**Biochemist:** The target is an ASCH domain-containing protein from Actinomycetes: MASRPSHLATTPRSRDMPIYKQYYDLIANGSKTVEVRVAYSSMLRIKAGDRIRFTCRAESTLTQVKRVARYGTFDEMFDHESAAAINPTVTAEEQLRAIRDIFPAEKEALGVLAIEVAKVDAP

The starting binder is an antibody Fv, numbered sequentially along each chain: VH: QVQLVQSGAEVKKPGSSVKVSCKASGYTEDFDIFHWVRQAPGQGLEWMGVIDLEDDETDYNQRFKGRVTITADESTSTAYMELSSLRSEDTAVYYCARSDFNRYSLEYWGQGTLVTVSS VL: DIVMTQTPLSLSVTPGQPASISCRSSRSLLNRGGSNKLHWYLQKPGQSPQLLIYKASNRFIGVPDRFSGSGSGTDFTLKISRVEAEDVGVYYCSQSVQVNPTFGQGTKLEIK

Predicted structure:
Amino acid sequence: MASRPSHLATTPRSRDMPIYKQYYDLIANGSKTVEVRVAYSSMLRIKAGDRIRFTCRAESTLTQVKRVARYGTFDEMFDHESAAAINPTVTAEEQLRAIRDIFPAEKEALGVLAIEVAKVDAP
Amino acid sequence: QVQLVQSGAEVKKPGSSVKVSCKASGYTEDFDIFHWVRQAPGQGLEWMGVIDLEDDETDYNQRFKGRVTITADESTSTAYMELSSLRSEDTAVYYCARSDFNRYSLEYWGQGTLVTVSS
Amino acid sequence: DIVMTQTPLSLSVTPGQPASISCRSSRSLLNRGGSNKLHWYLQKPGQSPQLLIYKASNRFIGVPDRFSGSGSGTDFTLKISRVEAEDVGVYYCSQSVQVNPTFGQGTKLEIK
Repeated sequence: MASRPSHLATTPRSRDMPIYKQYYDLIANGSKTVEVRVAYSSMLRIKAGDRIRFTCRAESTLTQVKRVARYGTFDEMFDHESAAAINPTVTAEEQLRAIRDIFPAEKEALGVLAIEVAKVDAP
Repeated sequence: QVQLVQSGAEVKKPGSSVKVSCKASGYTEDFDIFHWVRQAPGQGLEWMGVIDLEDDETDYNQRFKGRVTITADESTSTAYMELSSLRSEDTAVYYCARSDFNRYSLEYWGQGTLVTVSS
Repeated sequence: DIVMTQTPLSLSVTPGQPASISCRSSRSLLNRGGSNKLHWYLQKPGQSPQLLIYKASNRFIGVPDRFSGSGSGTDFTLKISRVEAEDVGVYYCSQSVQVNPTFGQGTKLEIK
């Protein structure tokens, strides 16, 4: 049985993360299991066991973090992560273009996180 | 629907500091990414910096680095901009503006806060 | 910093006539994702700026269809098919391809 944090240590973190409707729907229906973020200092604190509530308008889906992987670039990430797990409706190339439309090159230089999640209601 | 309401006008002496607030209200569906833009009398628009309220990540225009501090309170959807070591050249209207996370188009703007620096 | 250059700096137009404003950038605004990160704003007299066009050619919600944007790379145009009295103000282009957005110097539109 894995040791739990001590009484004085923090519990697993919980946070809300807003997300666009098209990606929210994919998380909510279970077809997207990997979320991609720039490795800002706050994002680096996300650990396996944490909970993320993805929000879109009045809707939310509670998930638990299963795994966090860090890459130097989006290209490297797509070499190691399933494009279908990130977005099953488009190819890896289409995903890369969309991600780079969101993030300026300076932000990619901070690094890339692949955050694998599972819906809480699923287990 | 989305409204950005800024704190009121300020008159400041050279060498002092000012802190302007910007509160988002109304139905907001997406993001708390707040930009600060200033406009000196009769002049154009000058971007000062940005904060993402989700993680307090900031970026600053290097012209202002060292004098501008942008902070936020996610629980109240309020962003703050503090400008220190004020000079008469800092007399301007200071705007907050909000963007969605896919792009840095400034979709919603506050009413502006006039800061006058005079002795 | 990317320099944004607008022409003309002022424009006087008879109501009902078309108007055209040019914006040129010192480097390409076409990002790796295929979008032109160029935006147009209008600041009416005594008001805050308002977004008109984003990503070169997309009208923001509530913007009349007499406004249109075009262009790619370094050369962009905002057109007003029929100028109305409510269109007076200063028009700004802006880029967001870099972390540090920059604005053009503005184009003042007047009714004559």

What is the site like?

**Structural biologist:** It includes target P18 to K21, R37 to M43, R57, and a largely helical stretch from R97 to E108. All structures and outcomes here are model predictions, untested by experiment. The starting antibody has no reliable pose.

**Biochemist:** What do heavy-chain D100Y and N102V with light-chain G33W do?

**Structural biologist:** This step is computed to be unfavorable. All three add hydrophobic surface, but neither version docks reliably, so contacts cannot explain it.

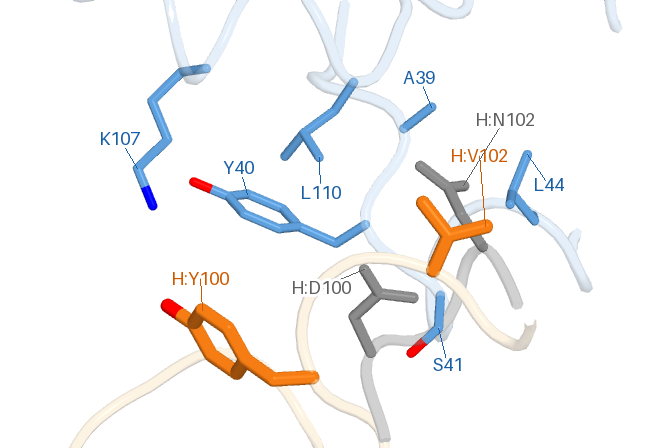
Heavy-chain D100Y and N102V near target Y40 and K107, with the parent overlaid on the new pose, old side chains gray, new ones orange and target residues blue. Throughout, dashed lines are the polar contacts of just the one model drawn; a bond that most other predictions lack is treated as absent in the text.

**Biochemist:** And heavy-chain E29M and F101V with light-chain R32Y?

**Structural biologist:** That is also computed to be unfavorable. Two charges disappear, and the pose stays too uncertain to interpret.

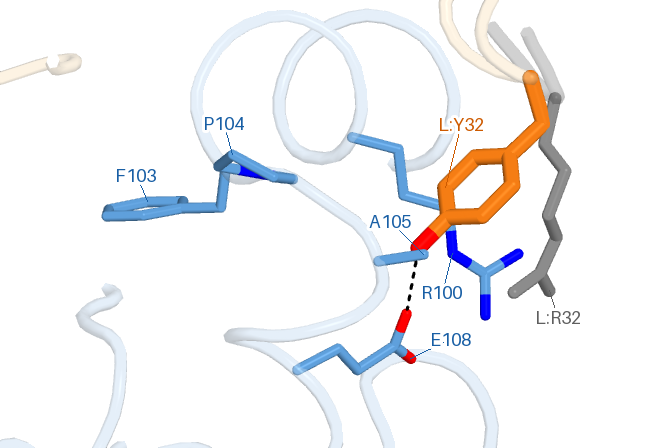
Light-chain R32Y near target R100, A105 and E108.

**Biochemist:** What about heavy-chain D30H with light-chain S35N?

**Structural biologist:** The pair is computed to be favorable and enters the parent sequence. A defined pose emerges: light-chain N35, in CDR-L1, rests against target D101 and hydrogen-bonds to it, while heavy-chain H30, in CDR-H1, grazes target Y20 and Q22. An amide suits a carboxylate partner, though either mutation could be responsible.

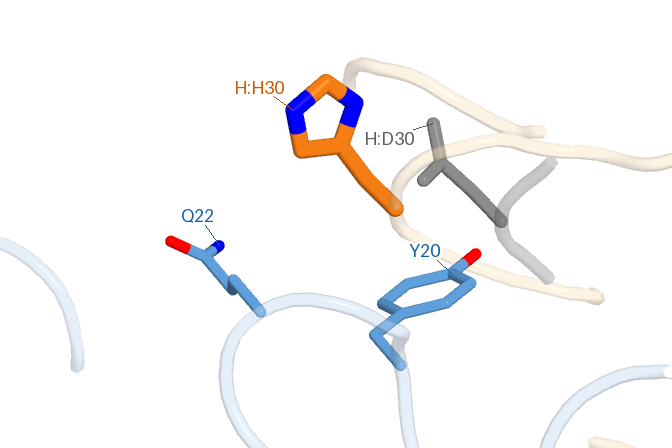
Heavy-chain D30H near target Y20 and Q22, with the parent overlaid on the new pose.

**Biochemist:** Then heavy-chain H30G and Y104R?

**Structural biologist:** They are computed to be unfavorable, and the pose becomes uncertain. The old side chains only brushed the target, heavy-chain Y104 at target I102, so lost contacts explain little.

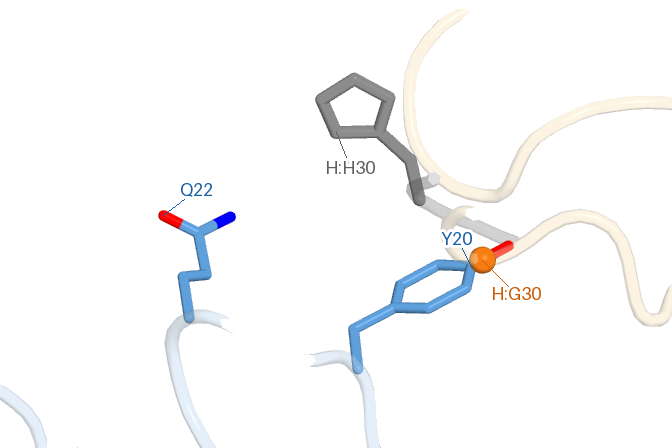
Heavy-chain H30G overlaid on the parent pose near target Y20 and Q22.

**Biochemist:** How about heavy-chain F31Y and Y104E?

**Structural biologist:** The computed effect is unfavorable, with no dependable pose. Heavy-chain F31 lay against target Y20 and I102. A new hydroxyl or nearby charge may suit that hydrophobic patch poorly.

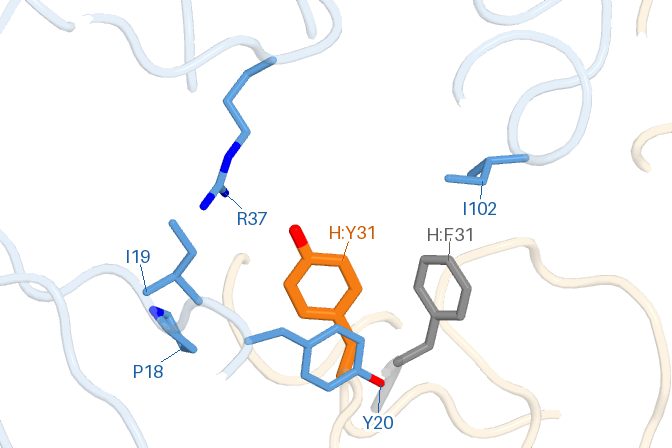
Heavy-chain F31Y overlaid on the parent pose near target P18, Y20 and I102.

**Biochemist:** What of heavy-chain F31R, E54L and E57D?

**Structural biologist:** This step is computed to be neutral, so the parent sequence stays. Heavy-chain R31 gives up the ring's packing and approaches the like-charged target R37. In CDR-H2, position 54 shifts from target I19 to P18, and 57 stays against target Y40. New packing between heavy-chain F101 and target Y20 may offset the losses.

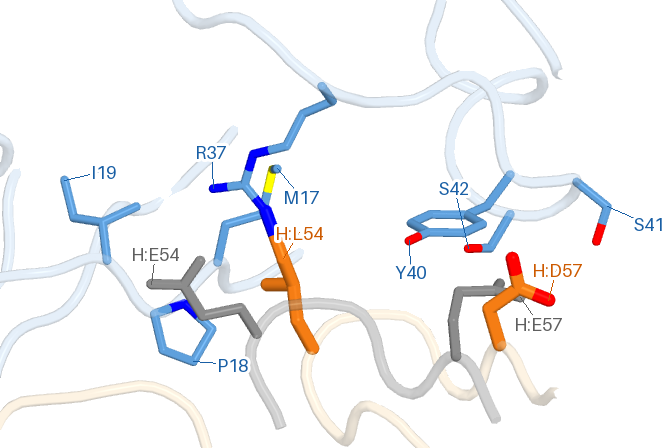
Heavy-chain E54L and E57D near target P18, I19 and Y40.

**Biochemist:** And heavy-chain F31Y with light-chain R32V?

**Structural biologist:** That is computed to be strongly unfavorable, leaving no reliable pose. Light-chain R32 lay against target R100 and A105 and formed a salt bridge with E108. Those contacts may outweigh repulsion from target R100, but the heavy-chain mutation could also contribute.

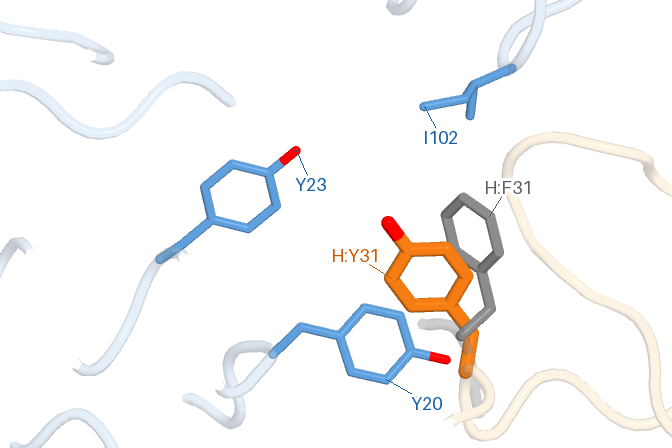
Heavy-chain F31Y overlaid on the parent pose near target Y20, Y23 and I102.

**Biochemist:** What about heavy-chain R103V with light-chain N31Y and R32Q?

**Structural biologist:** These too are computed to be strongly unfavorable, and the pose is uncertain. Heavy-chain R103 rested on target I102, light-chain N31 hydrogen-bonded to target D101, and glutamine cannot reproduce the salt bridge to target E108. Any of these could matter.

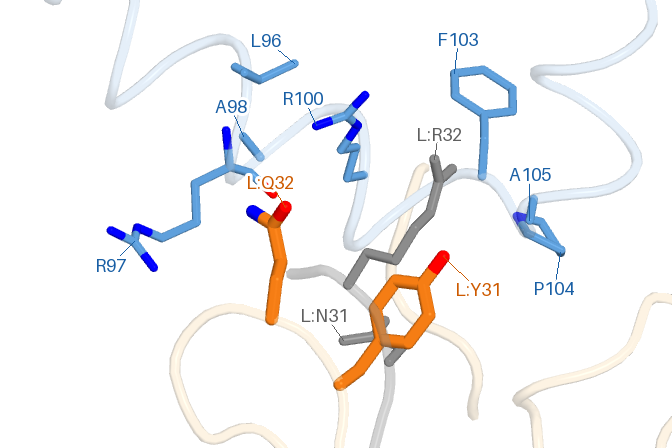
Light-chain N31Y and R32Q overlaid on the parent pose near target R100 and A105.

**Biochemist:** Then heavy-chain H30V, E54I and F101Y?

**Structural biologist:** Together they are computed to be strongly favorable, giving a new parent sequence. Heavy-chain V30 sits against target Y20. Heavy-chain I54 trades target I19 for P18 and Y20, and its backbone hydrogen-bonds to target R37. Branched hydrophobic side chains plausibly suit these proline and tyrosine rings, though no mutation is isolated. Heavy-chain Y101 has no consistent contact here. Elsewhere, heavy-chain F31 loses its packing, while heavy-chain E29 gains hydrogen bonds to the target backbone at K21 and R57.

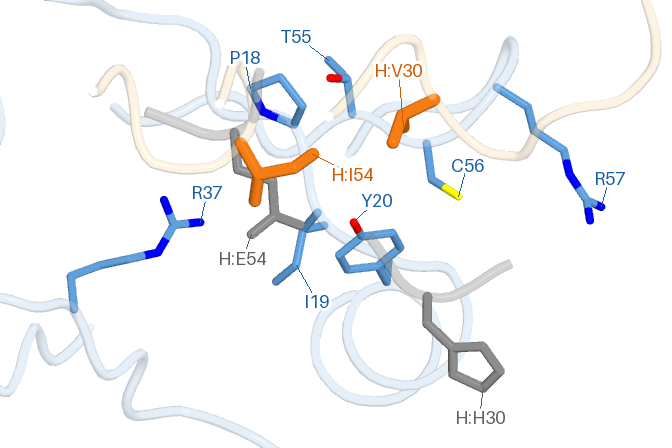
Heavy-chain H30V and E54I near target P18, Y20 and R37.

**Biochemist:** How do heavy-chain D32E and I54Y fare?

**Structural biologist:** They are computed to be unfavorable. The tyrosine contacts target P18, I19 and R37 but leaves Y20, and the longer acid loses its hydrogen bond to target Y20. Heavy-chain E29 exchanges its hydrogen bonds for a salt bridge with target R57. A looser hold on target Y20 may be the cost.

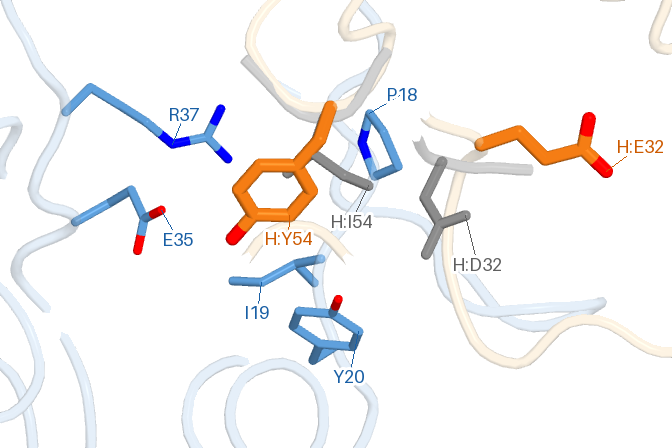
Heavy-chain D32E and I54Y near target P18, Y20 and R37.

**Biochemist:** And heavy-chain Y27M and D55M with light-chain K37I?

**Structural biologist:** The combination is computed to be unfavorable. Light-chain I37 cannot keep lysine's salt bridge and hydrogen bond to target D101, a plausible penalty. Heavy-chain M55 touches target R37 and F103 but loses the R37 salt bridge and Y40 packing. Heavy-chain position 27 loses only a glancing contact with target R57.

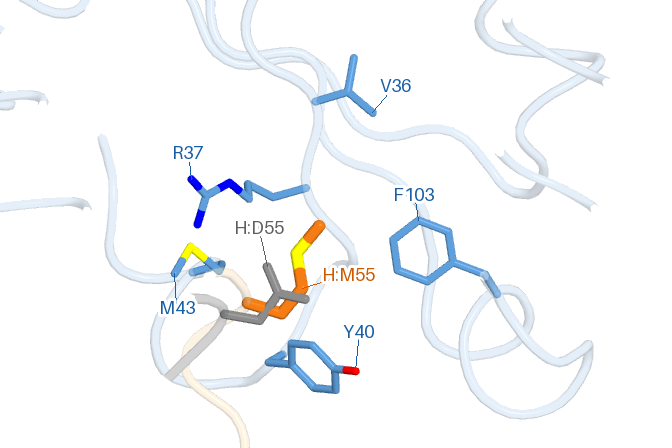
Heavy-chain D55M near target R37, Y40 and F103.

**Biochemist:** What about light-chain N31Q, G33N and V97M?

**Structural biologist:** This step is computed to be strongly unfavorable, with no trustworthy pose. Light-chain N31 hydrogen-bonded to target D101, while light-chain G33 and V97 skimmed the same helical stretch. All three side chains grow, so crowding is possible.

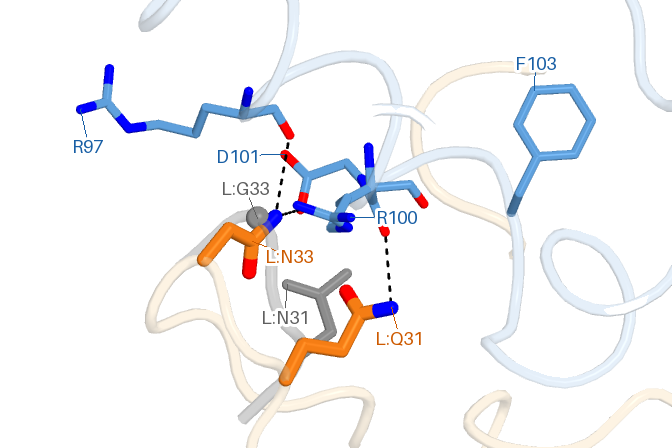
Light-chain N31Q and G33N near target R97, R100 and D101.

**Biochemist:** Then heavy-chain Y27T and L53D?

**Structural biologist:** The computed result is strongly unfavorable. Their faint contacts with target R57 and P18 vanish, which hardly explains the size. The cause may be indirect: heavy-chain E29 lets go of target K21 and R57 as heavy-chain F31 settles onto target P18 to Y20.

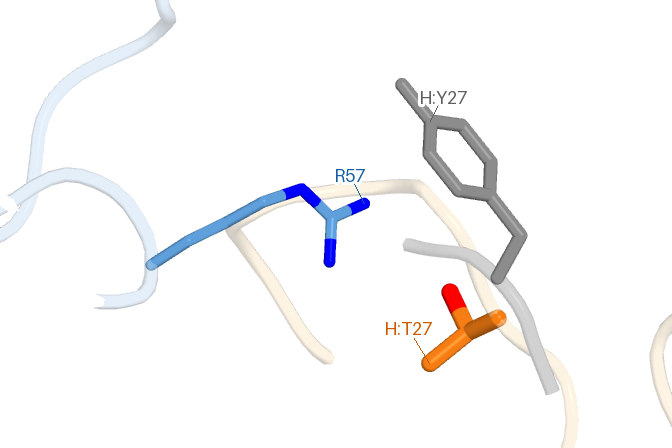
Heavy-chain Y27T near target R57.

**Biochemist:** How about heavy-chain D55M and R103Y?

**Structural biologist:** The pair is computed to be unfavorable. Methionine keeps target F103 but loses R37 and Y40, while the tyrosine, replacing an unengaged arginine, merely grazes target D101. Heavy-chain E29 again loses its contacts, which may contribute.

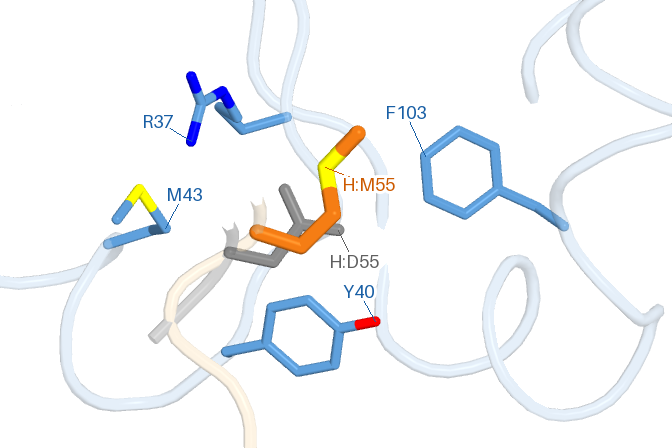
Heavy-chain D55M near target R37, Y40, M43 and F103.

**Biochemist:** And heavy-chain I54F and D56F with light-chain V99T?

**Structural biologist:** These are computed to be strongly unfavorable. Heavy-chain F54 keeps target R37 but leaves P18 and Y20, perhaps because the ring fits poorly. Heavy-chain F56 loses aspartate's hydrogen bond to target S42. In CDR-L3, threonine swaps packing against target E106 and K107 for a hydrogen bond to E106. Heavy-chain E29 and D32 also lose hydrogen bonds.

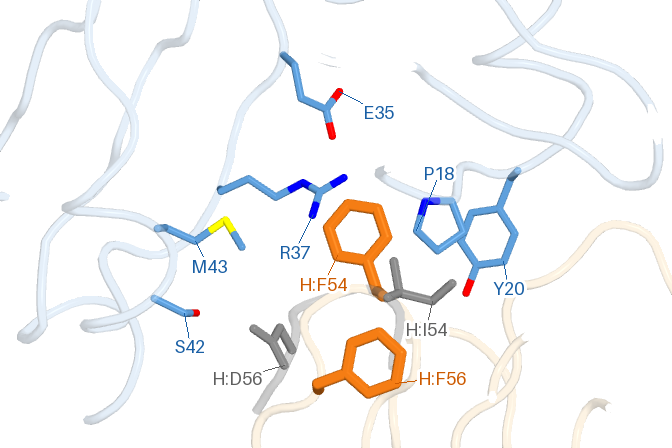
Heavy-chain I54F and D56F near target P18, Y20, R37 and S42.

**Biochemist:** What of heavy-chain D32R, E57D and Y104V?

**Structural biologist:** That step is computed to be strongly unfavorable. Heavy-chain D57 retains target Y40 and the K107 salt bridge, and heavy-chain position 104 remains unengaged. Likelier causes are the arginine's lost hold on target Y20 and the lost hydrogen bonds of heavy-chain E29.

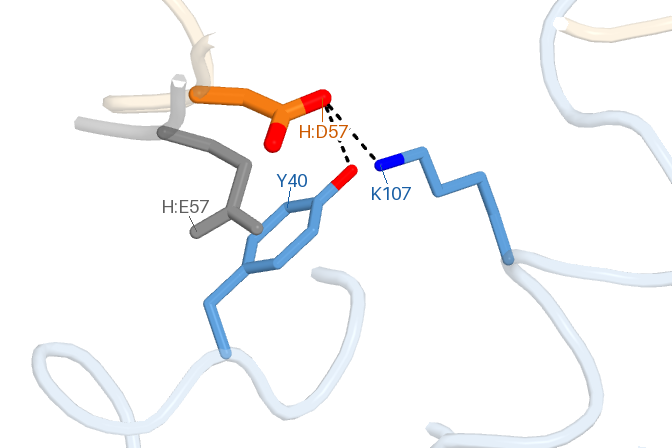
Heavy-chain E57D near target Y40 and K107.

**Biochemist:** And heavy-chain F34I and D55E with light-chain Q98V?

**Structural biologist:** They are computed to be favorable and join the parent sequence. Heavy-chain E55 stays against target Y40 and F103 without the R37 salt bridge, suggesting that bridge is dispensable. Heavy-chain position 34 still has no consistent contact, and light-chain V98 now brushes target P104 and E106. The backbone of heavy-chain T28 gains a hydrogen bond to target R57, while light-chain K55 loses its salt bridge with target D101. These contacts don't clearly explain the gain.

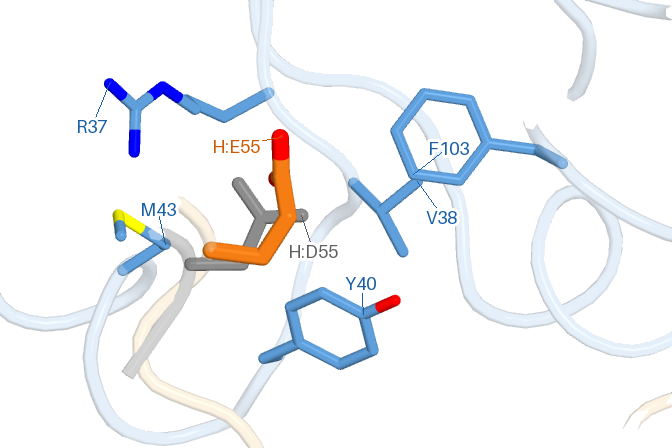
Heavy-chain D55E near target R37, Y40 and F103.

**Biochemist:** Which design is best overall?

**Structural biologist:** That one, with a confidently modelled interface and a change from the start computed to be strongly favorable: VH: QVQLVQSGAEVKKPGSSVKVSCKASGYTEVFDIIHWVRQAPGQGLEWMGVIDLIEDETDYNQRFKGRVTITADESTSTAYMELSSLRSEDTAVYYCARSDYNRYSLEYWGQGTLVTVSS VL: DIVMTQTPLSLSVTPGQPASISCRSSRSLLNRGGNNKLHWYLQKPGQSPQLLIYKASNRFIGVPDRFSGSGSGTDFTLKISRVEAEDVGVYYCSQSVVVNPTFGQGTKLEIK

It carries heavy-chain D30V, F34I, E54I, D55E and F101Y, plus light-chain S35N and Q98V.

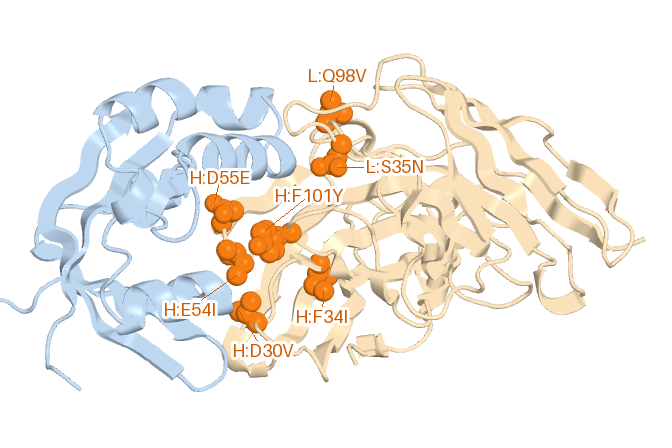
The final complex, with the target pale blue, the binder pale orange and side chains that differ from the start as orange spheres.

**Biochemist:** So what does this target want?

**Structural biologist:** Around target P18 and Y20, the predictions favor compact hydrophobic side chains at heavy-chain 30 and 54, beside a short hydrogen-bonding acid at 32. In the final model, heavy-chain Y101 also covers target Y20 and I102, and heavy-chain E29 holds the target backbone at K21 and R57.

They favor acids at heavy-chain 55, 56, 57 and 59, which between them meet target Y40, S42, F103 and K107. Light-chain N31, N35 and K37 offer amides and a positive charge to target D101, light-chain R32 pairs with target E108, and light-chain V99 supplies small hydrophobic packing.

They argue against aromatics at heavy-chain 54, longer side chains at heavy-chain 32, dislodging heavy-chain E29, and replacing those polar CDR-L1 residues. Every step combines mutations, so each single-position preference remains an inference.